Interviewer: What is the target, and where does the binder sit?

Designer: It is a bacterial plasmid stabilization system protein, or possibly one domain of it. The binder, a nanobody, covers a patch of strands and loops beside a helix. Every structure and outcome here is computed, and none comes from an assay.

Interviewer: The target sequence is: MVIYRTDDFLHDVEKLPTEAKRLLKKQEAIFIKSWLDPRLHVKKLKGFEGVYSIRITRRYRVLFYFRAKDAVFFAVGHRKEIYKRK

The starting nanobody, numbered sequentially along its chain, is: QVQLVESGGGLAKPGGSLRLSCVATGTILSIYIVGWYRQAPGKDRELVAEIAPGDFANYADSVKGRFTISRDDAKNAVYLQMSDLKSEDTAVYYCNIAQTEYSGGVLTSYRYWGQGTRVTVSS

Is F56→V/Y102→F worth synthesizing, judging by its predicted binding?

Designer: Binder F56, in CDR2, rests against target W35, L36, V42 and Y52. Y102, in CDR3, contacts target T6, D8, Y65 and F74, with hydrogen bonds to D8, K86 and, through its backbone, Y65. No, this mutant is predicted to bind far worse. No reliable pose emerges, so lost aromatic packing and the missing hydroxyl are only suspects.

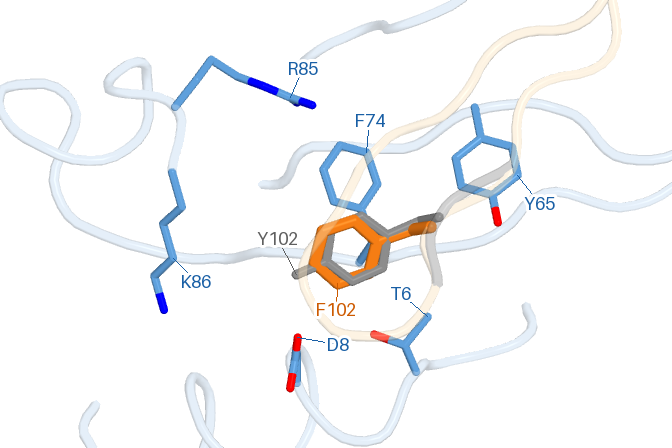
Y102→F, old side chain gray and new orange, with target residues including D8, Y65 and F74 in blue. In every panel, a dashed line is a polar contact in that particular model; the text goes by what most predictions agree on, which may be fewer bonds.

Interviewer: Briefly, how does P53→M/R111→H change binding?

Designer: P53 in CDR2 touches target F66, and R111 in CDR3 forms a salt bridge with target E49. The pair greatly boosts predicted binding and becomes the incumbent, the design that subsequent mutants build on. M53 reaches target K69 as well as F66, H111 hydrogen-bonds to E49, and binder E101 gains a salt bridge to target R67. Methionine's reach may help, but neither substitution is isolated.

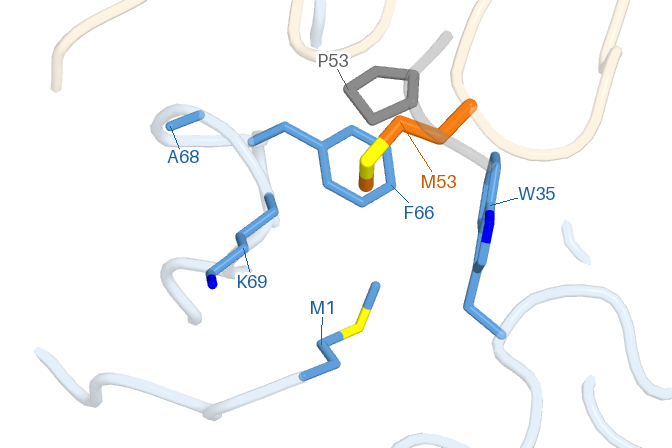
P53→M with target W35, F66, A68 and K69.

Interviewer: How would you classify F56→V/Y102→M/S109→Q?

Designer: F56 covers the target's W35 patch, Y102 meets its D8, Y65 and F74, and S109 in CDR3 touches its E49. The prediction is strongly affinity-reducing, with no trustworthy pose. Removing two aromatic rings plausibly costs too much packing.

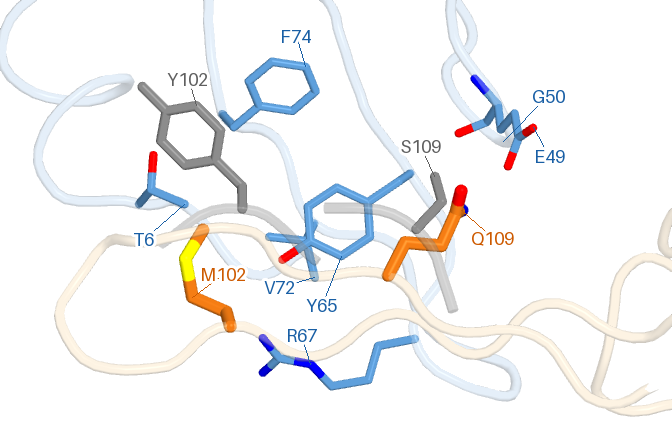
Y102→M/S109→Q laid onto the earlier pose, with target E49, Y65 and F74.

Interviewer: Suppose I31→D/Q99→E/E101→S is introduced. What happens?

Designer: I31 in CDR1 touches target A68. In CDR3, Q99 hydrogen-bonds to the backbone of target F66, while E101 contacts target Y65 and pairs with R67. Binding is expected to weaken. D31 reaches target A68 and K69, but E99 has no lasting contact and S101 only grazes Y65. The lost polar interactions may outweigh anything D31 adds.

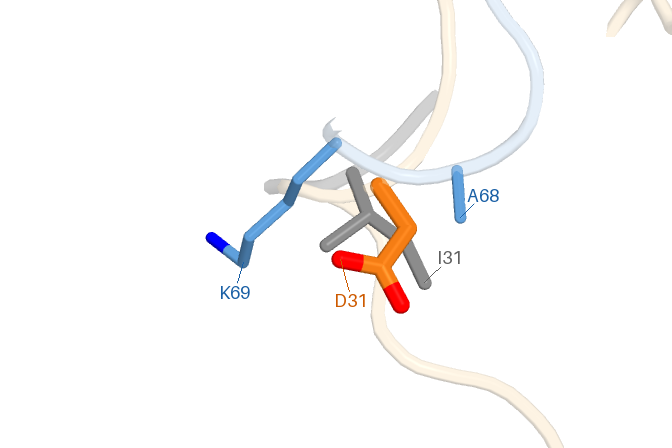
I31→D with target A68 and K69.

Interviewer: Is N58→F/L107→V worth making?

Designer: N58 in CDR2 lies against target K44, and L107 in CDR3 against target F48, V51 and F74. No, it is predicted to bind worse. Both new residues keep those partners, and V107 adds target K86. Contacts around target E49 rearrange and binder E101 loses its salt bridge, but no clear cause stands out.

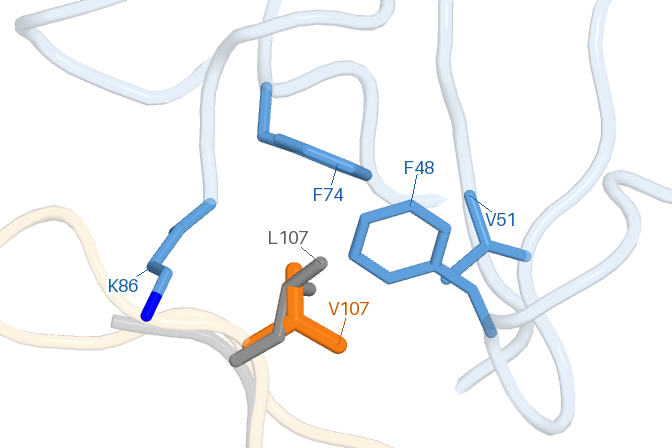
L107→V with target F48, V51, F74 and K86.

Interviewer: What does A52→P/E101→G/Y102→L do?

Designer: A52 in CDR2 touches target W35, E101 pairs with target R67, and Y102 holds target D8, Y65 and F74. The mutant severely erodes predicted binding and has no dependable pose. Proline may strain CDR2, glycine may loosen CDR3, and leucine lacks tyrosine's ring and hydroxyl.

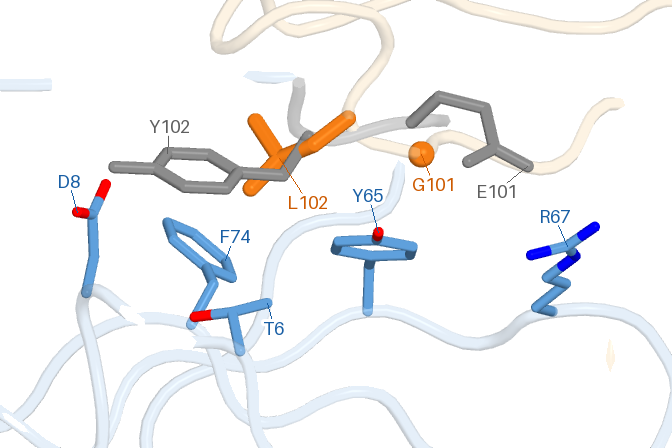
Y102→L/E101→G with target D8, Y65, R67 and F74.

Interviewer: Is I31→L/M53→P/H111→K enhancing, reducing or neutral?

Designer: I31 touches target A68, M53 spans target F66 and K69, and H111 hydrogen-bonds to target E49. It is computed to be affinity-reducing. L31 keeps A68, P53 loses K69, and K111 forms a salt bridge with E49. Binder E101 loses its bridge, and binder E50 sits near the like charge of target E49. Reduced packing and repulsion could both contribute.

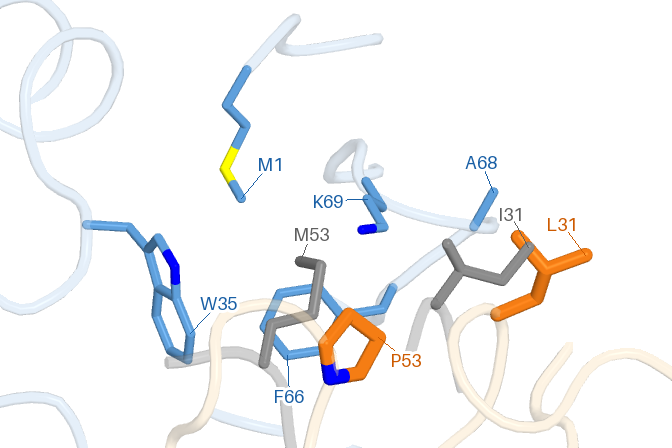
M53→P/I31→L with target W35, F66, A68 and K69.

Interviewer: What would happen with I31→L/G54→E/A98→L?

Designer: I31 contacts target A68, G54 in CDR2 just brushes target L36, and A98 in CDR3 has no consistent partner. Binding is predicted to improve, making this the incumbent. On the target, L31 now reaches A68 and K69, E54 lies against W35, and L98 meets E49. The added surface probably outweighs binder M53 and F56 losing target K69 and V42, respectively, though the credit cannot be divided.

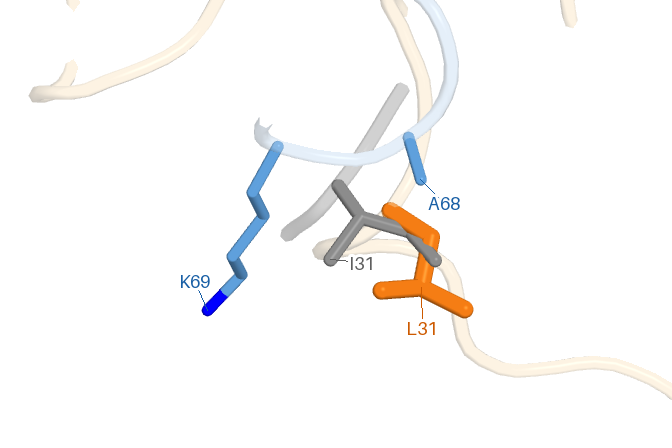
I31→L with target A68 and K69.

Interviewer: Would E54→G/F56→A/E101→T merit synthesis?

Designer: E54 touches target W35, F56 covers target W35, L36 and Y52, and E101 pairs with target R67. No, modelled binding is far worse. G54 and A56 make no stable contact, T101 skims target Y65, and the nanobody shifts, gaining CDR1 contacts while losing target Y52 and K44. This suggests that the removed side chains help hold its orientation.

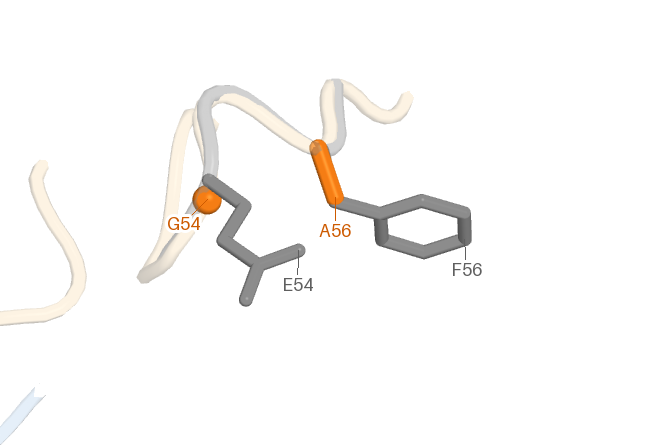
F56→A/E54→G, with the old binder laid onto the new pose and no target residue close enough to draw.

Interviewer: How does E54→I/N58→L/E101→L alter binding?

Designer: The old residues meet target W35, K44 and R67, respectively. Predicted binding erodes sharply. I54 only grazes target W35 and L36, L58 contacts target K44 and Y52, and L101 hardly reaches target Y65. Losing two negative charges may suit this lysine- and arginine-bearing surface poorly.

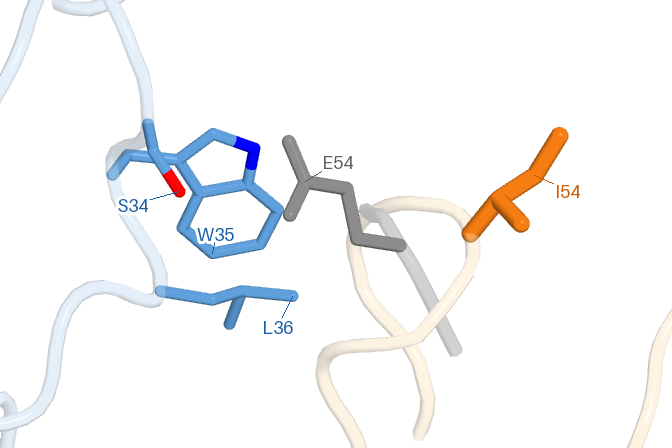
E54→I with target S34, W35 and L36.

Interviewer: Which class does L107→V/S109→K fall into?

Designer: L107 nestles against target F48, V51 and F74, and S109 hydrogen-bonds to target E49. It is strongly affinity-reducing in the prediction. The shorter valine loses F48, and K109 touches E49 without a hydrogen bond or salt bridge. Either loss could matter, and a nearby opposite charge does not guarantee pairing.

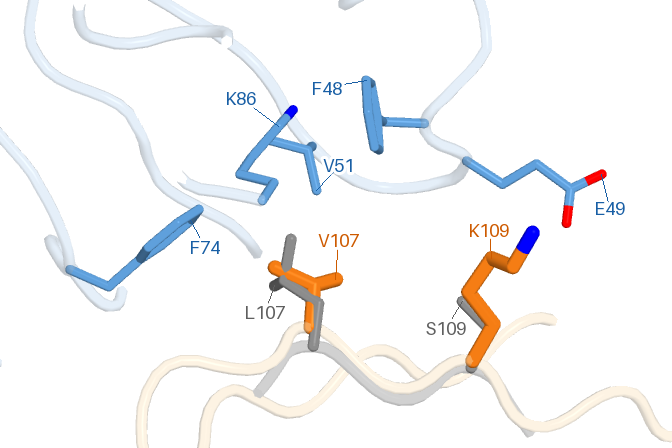
L107→V/S109→K with target F48, E49, V51 and F74.

Interviewer: Suppose the binder carries Y102→F/S109→T.

Designer: Y102 sits against target T6, D8, Y65 and F74, hydrogen-bonding to D8, while S109 bonds to target E49. Binding is expected to weaken. The packing and the backbone bond to Y65 survive, but the bonds to D8 and E49 disappear. Well-placed hydroxyls seem useful against these carboxylates: phenylalanine has none, and threonine may orient its own differently.

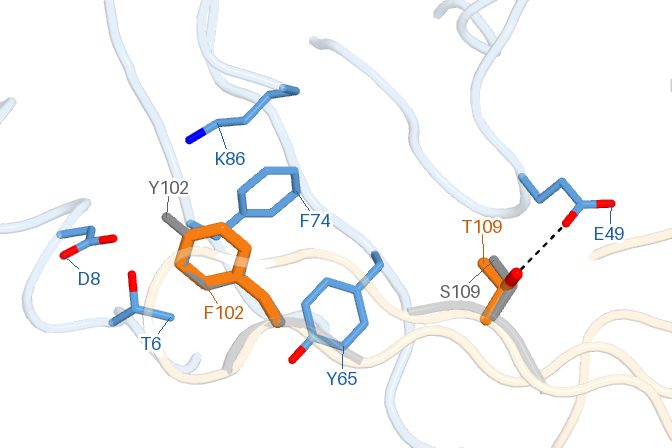
Y102→F/S109→T with target D8, E49, Y65 and F74.

Interviewer: If I want a design predicted to bind more tightly, should I make M53→P/L98→A?

Designer: M53 now lies on target W35 and F66, and L98 on target E49. No, predicted binding is worse. P53 keeps F66 and makes a backbone hydrogen bond to W35, while A98 loses contact. Binder Q99 gains a hydrogen bond and E101 loses its bridge. The larger side chains probably fill the interface better.

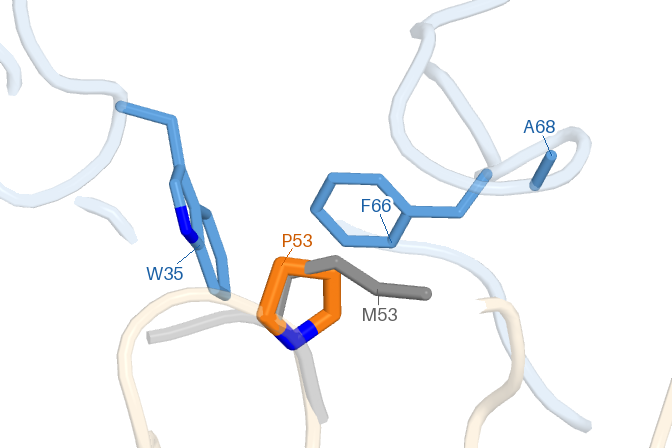
M53→P with target W35, F66 and A68.

Interviewer: What is the effect of S30→G/L107→G, in short?

Designer: S30 in CDR1 scarcely meets target K69, whereas L107 covers target F48, V51 and F74. Computed binding drops steeply, leaving no credible pose. Uncovering that hydrophobic patch seems the likelier cause, although either glycine could loosen its loop.

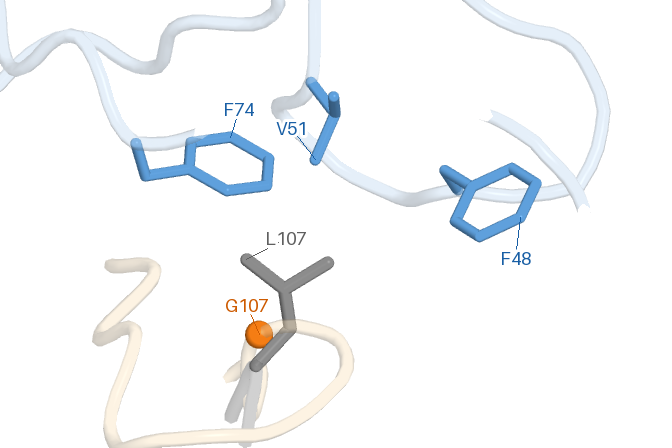
L107→G with target F48, V51 and F74.

Interviewer: How do you classify S30→Q/F56→R/H111→V?

Designer: S30 brushes target K69, F56 lies on target W35, L36 and Y52, and H111 bonds to target E49. It is predicted to be heavily affinity-reducing. None of the new residues holds a contact, and the pose moves, with CDR1 finding new partners. Arginine's charge probably suits the nonpolar patch poorly, and valine's side chain cannot hydrogen-bond.

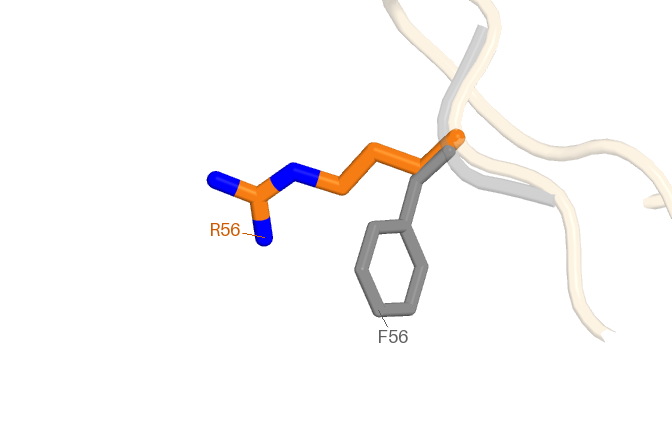
F56→R, with the old binder laid onto the new pose and no target residue near enough to draw.

Interviewer: And if F56→L/L98→E goes in?

Designer: F56 contacts target W35, L36 and Y52, and L98 contacts target E49. Binding is expected to weaken greatly, and the pose is too uncertain to read. Leucine may fail to replace a flat ring, while E98 could repel E49.

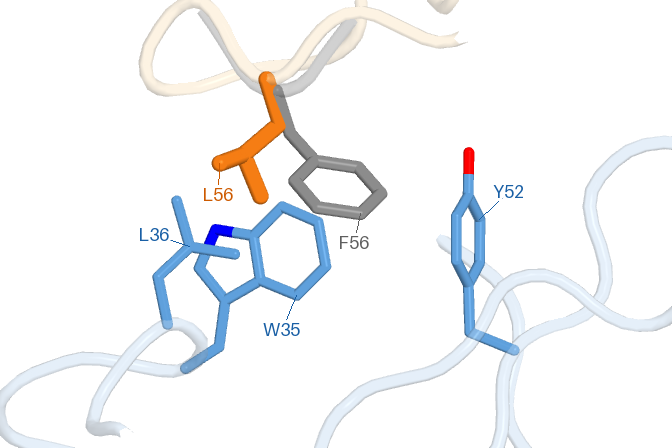
F56→L laid onto the earlier pose, with target W35, L36 and Y52.

Interviewer: Is L31→F/N58→L worth synthesizing?

Designer: L31 touches target A68 and K69, and N58 touches target K44. Probably not: predicted binding looks about unchanged, so the incumbent stays. Both replacements keep the same partners. Binder E50 and E101 lose their salt bridges, while Q99 bonds to the target F66 backbone and H111 settles against target E49. These changes may offset each other, or the bridges may be dispensable.

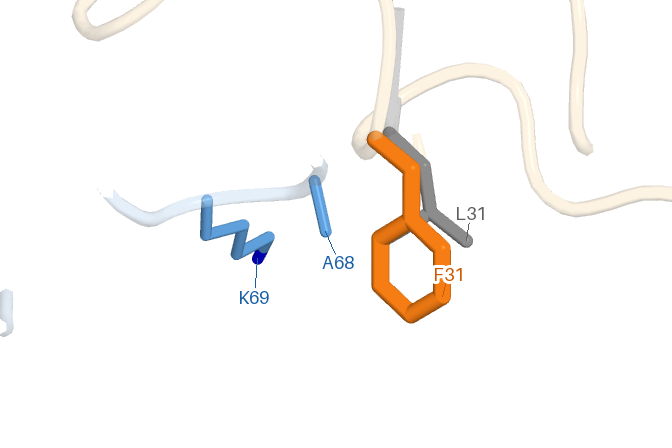
L31→F with target A68 and K69.

Interviewer: Which design comes out best overall?

Designer: The one carrying I31→L/P53→M/G54→E/A98→L/R111→H. It is predicted to bind far better than the start, with a confidently modelled interface.

Its sequence is: QVQLVESGGGLAKPGGSLRLSCVATGTILSLYIVGWYRQAPGKDRELVAEIAMEDFANYADSVKGRFTISRDDAKNAVYLQMSDLKSEDTAVYYCNILQTEYSGGVLTSYHYWGQGTRVTVSS

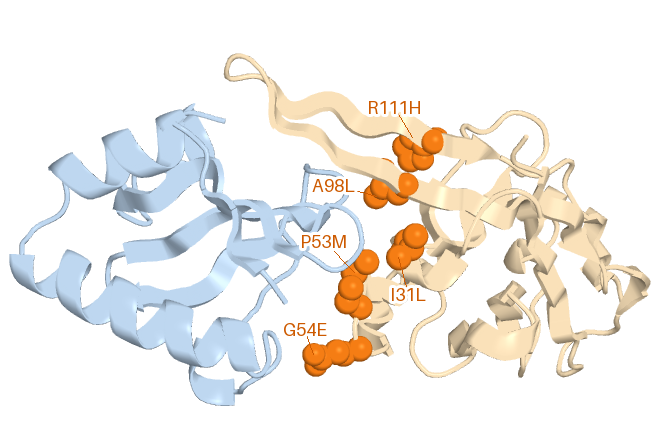
The final complex, target pale blue and binder pale orange, with side chains that differ from the start as orange spheres.

Interviewer: So what does this target want from a binder?

Designer: The predictions favor three hydrophobic anchors: phenylalanine at binder 56 against target W35, L36 and Y52; tyrosine at 102 against target Y65 and F74, with its hydroxyl available to D8; and leucine at 107 against target F48, V51 and F74. Every mutant altering one of these fares worse, though always alongside other substitutions, so their individual roles are inferred.

Around them, the predictions favor longer side chains, with binder M53 and E54 near target W35 and L98 against target E49. That glutamate also takes hydrogen bonds from binder S109 and H111. Binder E101 facing target R67 looks worth keeping, although its bridge can go without an evident net cost. Binder positions 31 and 58 appear more tolerant, accepting phenylalanine and leucine together.

The predictions argue against shrinking the anchors, putting charge at binder 56, placing an acid beside target E49, or giving up the hydrogen bonds to target D8 and E49.